Side-chain choices for a nanobody against lactoylglutathione lyase

This site on lactoylglutathione lyase mixes aromatic and aliphatic side chains with charged ones, mostly on loops. A binder has to cover the greasy groups while leaving the nearby carboxylates and backbone amides with either water or a hydrogen-bonding partner. All structures and binding effects here are computed predictions, and none has been measured.

Target sequence: MLSDASVTTMLPVKDMDRARAFYEGCLGLRPSGFRPDGKFIYMVGGSTLALFPKPEGTKADHTAISFRVENIAASIEEMKRAGVKFEDYDFPGLKTVNHVCVLGAEKAAWFKDTEGNYLCLHEDLPEG

Starting nanobody: EVQLVESGGRLVRTGGSLRLSCAASGFTSDIQALGWFRQAPGKEREVVAAILKIPRSIWHADFVKGRFTISRDNAKNTVYLQMNSLKPEDTAVYYCAAIEGSTRIRLSEVDYWGQGTQVTVSS

Backbone model:
């Protein structure tokens, strides 16, 4: 039924101008424009990301989006040059080296947007 | 102002169970790591268990693994320590701890402490 449907990810933002500067300037997303209800649209790969105004911001306590990348180290370096600050962890079973954490079958790196949303990059690891 | 308030410490018999609670309030920043430490008489404070919010990760010290379980109720901003199969060596003051600037679970990295709650395990 919905297995062939497209998905739109909805993220709350406190300050739309600030958020757009981050998503367009730091993440390099291409703007698609405002919708009549005030949300702002980006096309991201084969999916849609929408920012919507929420004065109180997010209360989520989980990773909102993870972007699949082919080379996480290269993506991190490019994004750092664009101003992104990556999280570092030194927690048993979750330690970052150069911002990267190995989690079983993937590498992962976390960062925040300007609005309190937690975002992630992941790279799938080959078998073995 | 961040405040951590522990409750639930009391006298229990060996083999008994107890649940500690830590109510966290006043967060204006993103506190990623919460944990439980304990300090027995004449010993240094040691980490017992910790929980990382994002990504969610849970850790227990080997000396309590299988007996203690840390959990977090994000809606109430409360962290718990369920303590089962208690032993006399578990007698200690138990402290709730929050780490803001690091996700390293070390005494030196704790930014906020609770007042402590006494747990006494009798024979």
């Amino acid at each position: 039924m919905l297995s062939d449907a497209s998905v739109t990810t909805m993220l709350p933002v406190k300050d739309m101008d600030r958020a757009r500067a981050f998503y367009e300037g730091c993440l390099g997303l291409r703007p698609s424009g405002f919708r009549p209800d005030g949300k702002f649209i980006y096309m991201v790969g084969g999916s849609t990301l929408a920012l919507f105004p929420k004065p109180e911001g997010t209360k989520a306590d989980h990773t909102a989006i993870s972007f699949r990348v082919e080379n996480i180290a290269a993506s991190i370096e490019e994004m750092k040059r664009a101003g992104v600050k990556f999280e570092d962890y030194d927690f048993p079973g979750l330690k970052t080296v150069n911002h990267v954490c190995v989690l079983g079958a993937e590498k992962a790196a976390w960062f925040k947007d300007t609005e309190g949303n937690y975002l992630c990059l992941h790279e799938d690891l080959p078998e073995g | 102002e961040v405040q951590l308030v522990e409750s639930g410490g009391r006298l229990v018999r060996t083999g008994g169970s107890l649940r500690l609670s830590c109510a966290a309030s006043g967060f204006t920043s993103d506190i990623q790591a919460l944990g439980w430490f304990r300090q027995a008489p004449g010993k240094e404070r040691e980490v017992v268990a910790a929980i990382l919010k994002i990504p969610r990760s849970i850790w227990h010290a080997d000396f309590v693994k299988g007996r203690f379980t840390i959990s977090r109720d994000n809606a109430k901003n409360t962290v718990y320590l369920q303590m089962n199969s208690l032993k006399p060596e578990d007698t200690a003051v138990y402290y709730c701890a929050a780490i803001e600037g690091s996700t390293r679970i070390r005494l030196s990295e704790v930014d906020y402490w609770g007042q402590g709650t006494q747990v006494t395990v009798s024979s």

Numbering is sequential along each chain and follows no antibody scheme. Replacements are always in the binder. At the start, CDR2 lies against target Y89, F91, L94 and W110 and reaches D61, H62 and Y118, while CDR3 meets target residues 89 to 91. Each design is built on the current lead, initially the starting nanobody, and compared with it.

The first design combines W59→M and T103→W. In CDR2, W59 rests on target F91 and P92; in CDR3, T103 touches target Y89 and hydrogen bonds to the D90 backbone. Predicted binding strength is far lower than for the current lead. No reliable pose emerges, so contacts cannot explain the loss.

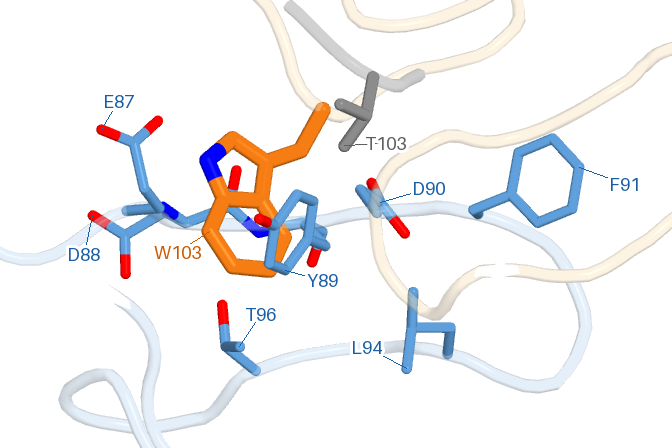
T103→W, overlaid on the earlier pose near target D88, Y89 and D90, with the old side chain gray, the new one orange and target residues blue. These views use one predicted model apiece and draw its polar contacts as dashes; the text counts only contacts that most of the models share.

Next come L52→V and T103→V. Binder L52 sits among target Y89, F91 and L94, and T103 contacts target Y89 and the D90 backbone. Engagement with the target is predicted to fade. The pose is uncertain, though shortening the leucine or removing the threonine hydroxyl could each be costly.

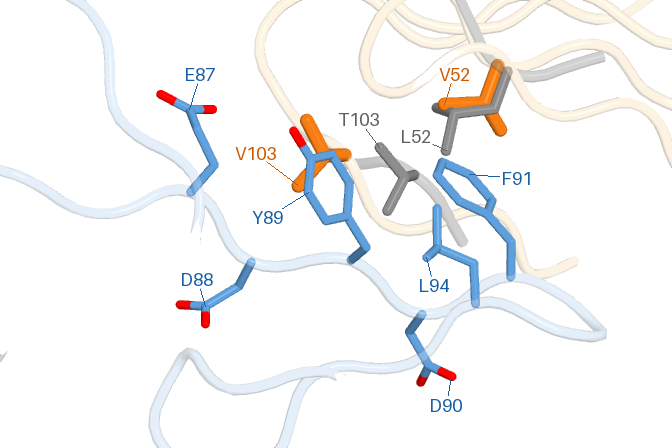
L52→V and T103→V beside target Y89, D90, F91 and L94.

W59→M alone replaces the indole lying on target F91 and P92. With it in place, modelled binding is weaker than for the current lead. There is again no dependable pose, but a flexible methionine may cover those rings less well than a broad, flat tryptophan.

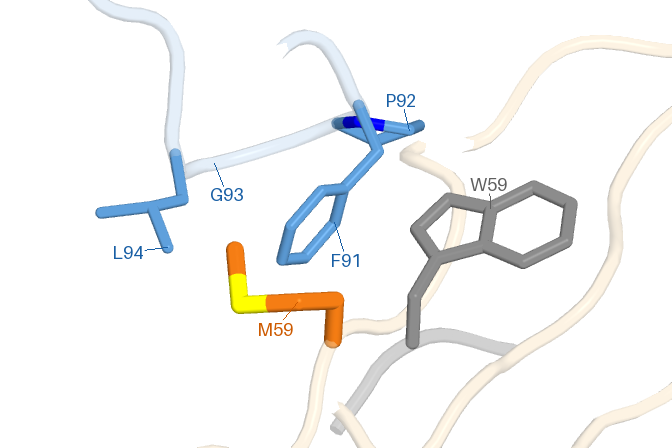
W59→M near target F91, P92, G93 and L94.

P55→M changes the CDR2 proline that nestles against target Y89, L94 and W110. This binder is expected to hold the target less tightly. Its placement is unresolved, so it is only an inference that the spot prefers proline's compact shape or its restraint on the loop.

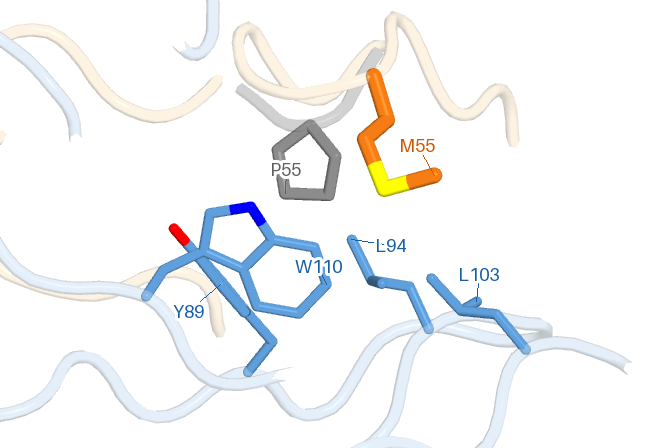
P55→M with target Y89, L94 and W110.

Another design pairs T103→N with R106→K. T103 meets target Y89 and the D90 backbone, while R106 only grazes target D90. The predicted interaction gains a great deal of strength, and this becomes the current lead. K106 now lies against target D90, and N103 makes a main-chain hydrogen bond with target D88. Binder I105 trades target F91 for Y89 and pairs its backbone with those of D88 and D90. CDR3 seems to settle along the target loop, satisfying amides that would be costly to bury unpaired, though neither replacement can be credited alone.

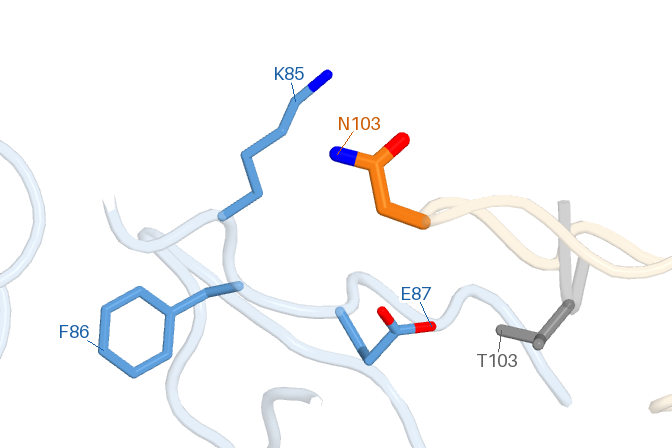
T103→N, with the old binder overlaid on the new pose, near target K85, F86 and E87.

S57→L alters a small polar CDR2 residue touching target F91. Computed binding strength comes out higher than for the current lead, and the leucine is carried forward. L57 contacts target F91 and G93, probably covering more of this nonpolar surface than serine can.

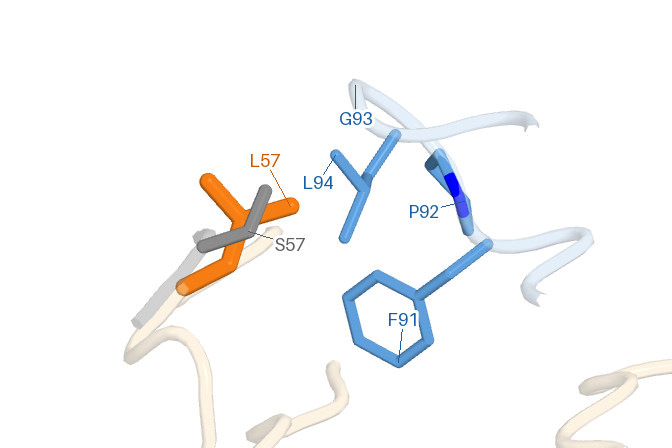
S57→L alongside target F91, P92, G93 and L94.

I54→V trims a CDR2 residue that contacts target D61, H62 and Y118 and hydrogen bonds through its backbone to Y89. Modelled engagement weakens, so the lead stands. Valine keeps those partners, but binder L107 loses its contacts with target D90 and F91, while binder K53 and W59 pick up target Y118 and F91, respectively. The cost may lie in this wider rearrangement.

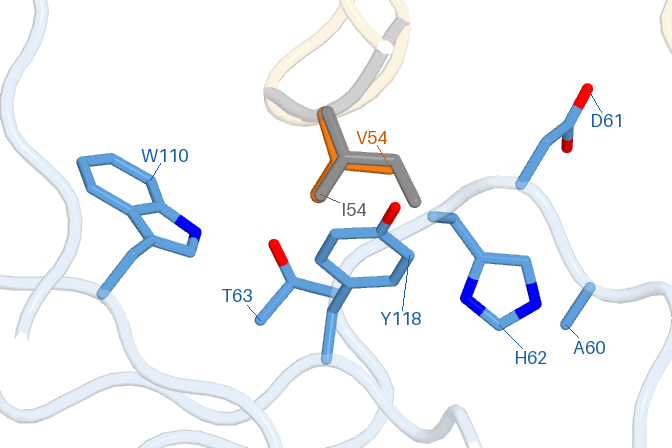
I54→V among target D61, H62, W110 and Y118.

L52→Y, N103→S and R104→G come together. In the current lead, L52 touches target Y89 and F91, N103 hydrogen bonds to target E87 and the D88 backbone, and R104 hardly reaches target D88. With these in place, predicted binding is much weaker. Y52 gains target L94 and a bond to the P92 backbone but leaves Y89, and S103 and G104 make only glancing contact. Binder A50 and L57 also come off target F91. Crowding by tyrosine and the lost CDR3 bonds are both plausible causes.

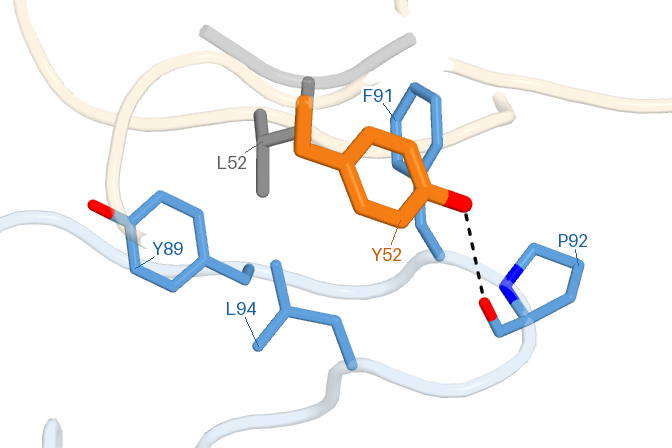
L52→Y against target Y89, F91, P92 and L94.

I54→V is then combined with K106→R, changing the residues that meet target D61, H62 and Y118 on one side and target D90 on the other. The binder is predicted to bind less tightly than the current lead. V54 retains its partners, but R106 finds no stable contact, and binder N103 and I105 lose their backbone pairing with target D88. Since valine alone also lowers predicted binding, arginine's share is unclear.

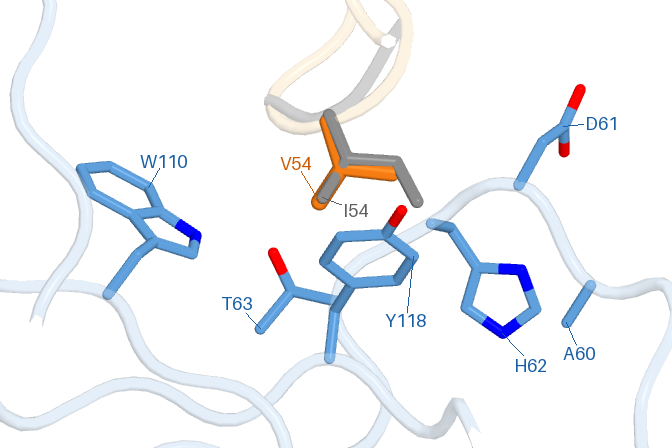
I54→V near target D61, H62, T63 and Y118.

The next design carries Q32→R, I54→V and R104→S. Q32, in CDR1, hydrogen bonds to target Y118; I54 contacts target D61, H62 and Y118; R104 brushes target D88. The modelled interaction gains strength, and all three pass into the current lead. R32 forms a salt bridge with target E87, despite lying near the positive target K112. S104 sits against target D90, and V54 keeps the same partners. Valine was unfavorable by itself, so the new ion pair, the serine or their combination with valine probably accounts for the gain.

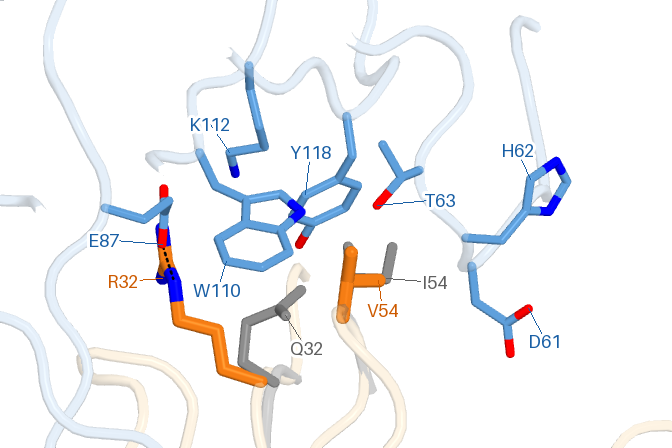
I54→V and Q32→R with target D61, H62, E87, K112 and Y118.

P55→W puts an indole where proline meets target Y89, L94 and W110. Predicted binding strength falls far below that of the current lead. W55 keeps those neighbors and adds target H62, but binder V54 loses target D61 and H62, and binder K53 also leaves D61. The large ring appears to displace the adjoining part of CDR2.

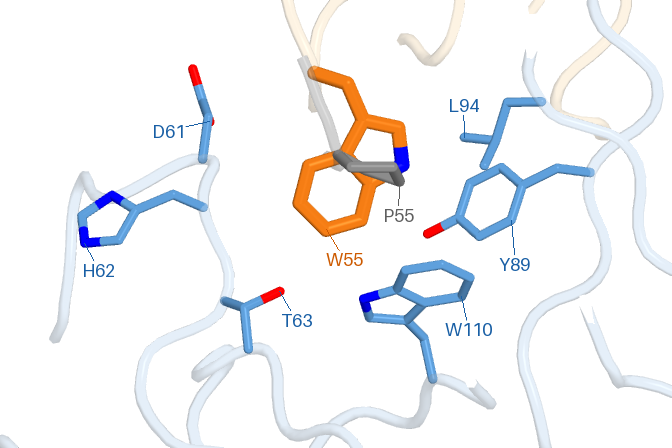
P55→W amid target H62, Y89, L94 and W110.

V54→I, L57→S and N103→T restore three starting residues. V54 touches target D61, H62 and Y118, L57 covers target F91 and L94, and N103 engages target E87 through D90. Engagement is expected to drop sharply. I54 matches valine's contacts, but S57 does not reach target L94, T103 lacks the bonds to target E87 and D88, and binder K106 loses its salt bridge to target D90. Positions 57 and 103 are the likelier sources of the loss.

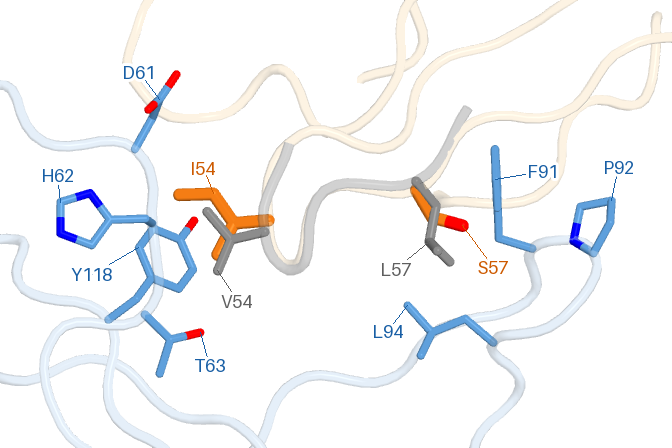
V54→I and L57→S near target D61, H62, F91, L94 and Y118.

L52→A cuts back the leucine lying on target Y89 and F91. With alanine there, computed binding is far weaker than for the current lead. A52 reaches only target F91, and packing around that ring reshuffles: binder A50 and W59 lose it as binder A33 and N103 gain it. Leucine probably both bridges the two aromatics and helps position its neighbors.

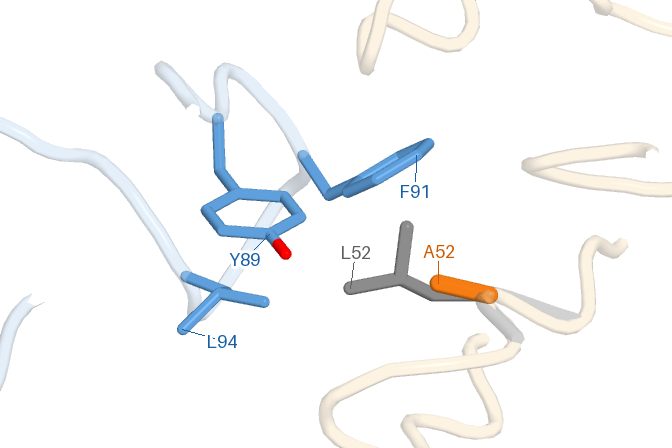
L52→A beside target Y89, F91 and L94.

D30→G, S104→R and K106→R follow. In CDR1, D30 makes a salt bridge with target K112 and a hydrogen bond to Y118; S104 touches target D90, and K106 pairs with its charge. This binder is expected to bind less tightly. Both arginines preserve the contacts with target D90, but G30 has no lasting partner, and binder N103 loses its backbone bond to D90. Removing the aspartate is a reasonable suspect, although it is not tested alone.

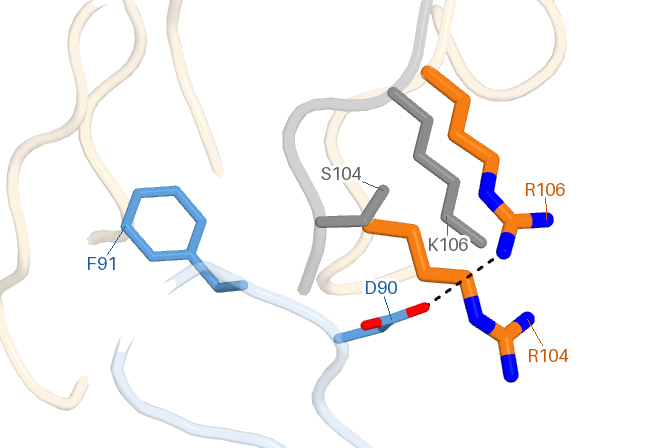
S104→R and K106→R by target D90 and F91.

N103→H replaces an asparagine that touches target Y89 and hydrogen bonds to E87 and the backbones of D88 and D90. The predicted interaction keeps about the strength of the current lead, which retains asparagine. H103 preserves the bonds to target E87 and D90 and lies against E87, D88, Y89 and Y118. The added packing may offset losing the bond to target D88 and the contact between binder K53 and target D61.

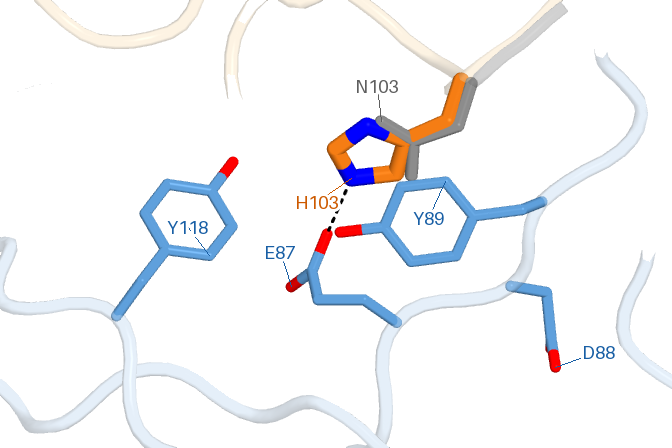
N103→H with target E87, D88, Y89 and Y118.

K53→R and N103→S change a lysine resting on target D61 and the asparagine running along target E87 to D90. Modelled binding strength is lower than for the current lead. R53 adds a salt bridge to target D61, and S103 still bonds to the target backbone, but it misses E87. Binder N74 loses its hydrogen bond to target D61, and binder K106 its salt bridge to target D90. Those losses seem to outweigh the new ion pair.

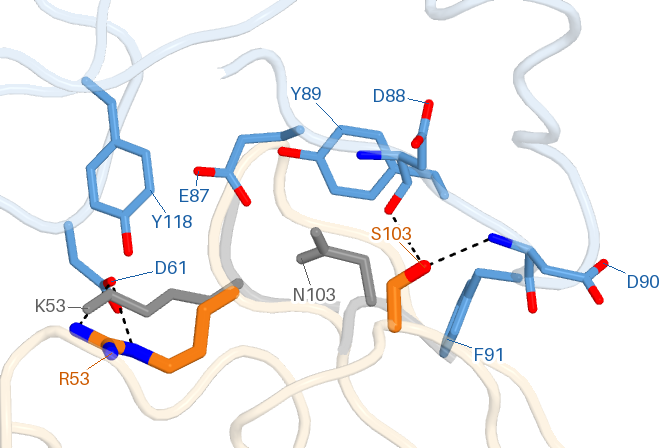
N103→S and K53→R near target D61, E87, D88, Y89 and D90.

D30→Y and V54→Y introduce two rings, where D30 engages target K112 and Y118 and V54 meets target D61, H62 and Y118. Predicted engagement fades greatly. Y30 makes no persistent contact. Y54 reaches target T63, W110 and the L119 backbone, but it leaves target D61, as do binder K53 and N74. Its new contacts apparently cannot repay the loss of those with target D61 and K112.

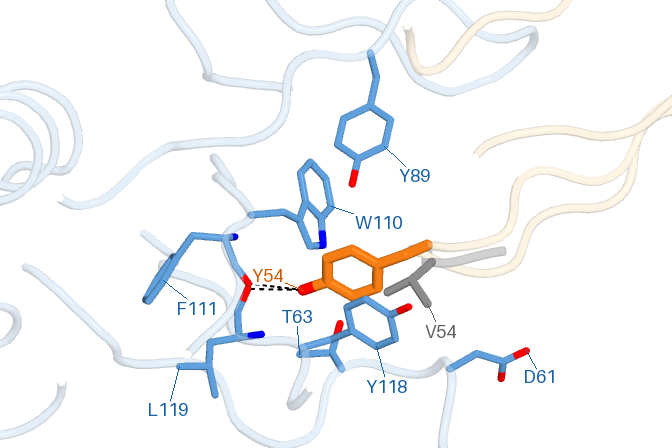
V54→Y among target D61, T63, W110, Y118 and L119.

L52→V, N103→R and K106→N are made together. L52 spans target Y89 and F91, N103 bonds to target E87, D88 and D90, and K106 forms a salt bridge with target D90. With these in place, modelled binding is much weaker than for the current lead. V52 still touches both rings, but R103 only skims target D88, and N106 meets target D90 without a complementary charge. Disrupted polar contacts in CDR3 are a likely cause, though the shorter valine may contribute.

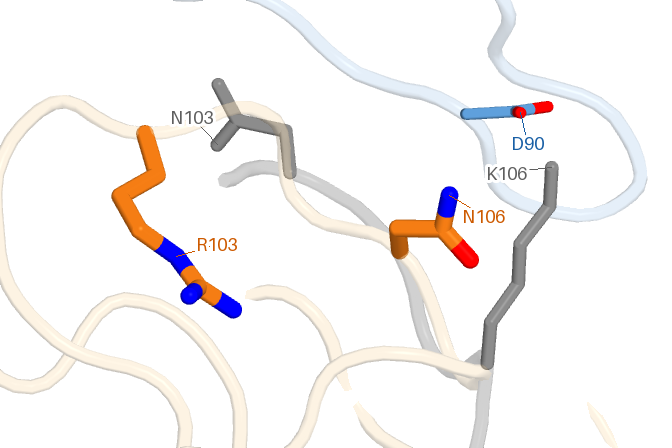
N103→R and K106→N near target D90, with the old binder overlaid on the new pose.

The best design overall carries Q32→R, I54→V, S57→L, T103→N, R104→S and R106→K. It is predicted to bind far better than the start, with a confidently modelled interface.

Its sequence: EVQLVESGGRLVRTGGSLRLSCAASGFTSDIRALGWFRQAPGKEREVVAAILKVPRLIWHADFVKGRFTISRDNAKNTVYLQMNSLKPEDTAVYYCAAIEGSNSIKLSEVDYWGQGTQVTVSS

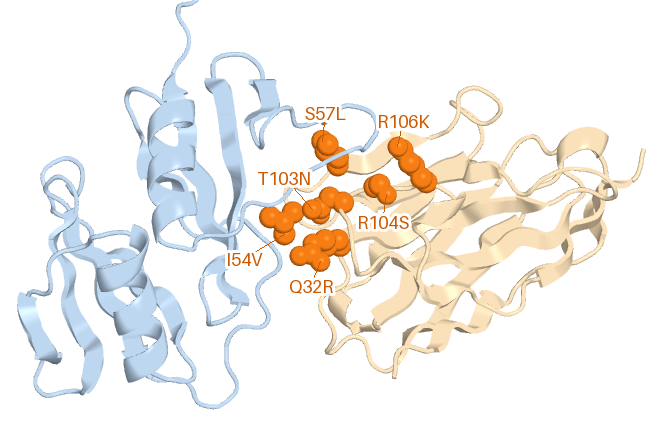
The whole final complex, with the target pale blue, the binder pale orange and side chains that differ from the start as orange spheres.

The predictions favor a closely fitted hydrophobic CDR2 over target Y89, F91, P92, L94 and W110. Single replacements support leucine at binder positions 52 and 57, proline at 55 and tryptophan at 59. Binder position 54 suits a branched aliphatic residue: isoleucine is preferred in the direct comparison, although the best design carries valine.

Around that patch they favor polar partners. Binder position 103 does best with asparagine or histidine, which reach target E87 while pairing with the loop's backbone. Lysine at binder 106 faces target D90, arginine at 32 faces target E87, and aspartate at 30 faces target K112, though the evidence for these charges comes only from combined replacements.

The predictions argue against shrinking binder 52, 57 or 59 and against enlarging 55. Less certainly, they disfavor tyrosine at 52 or 54 and residues at 103 that miss target E87. An added contact is worth having only if the contacts it disturbs cost less than it brings.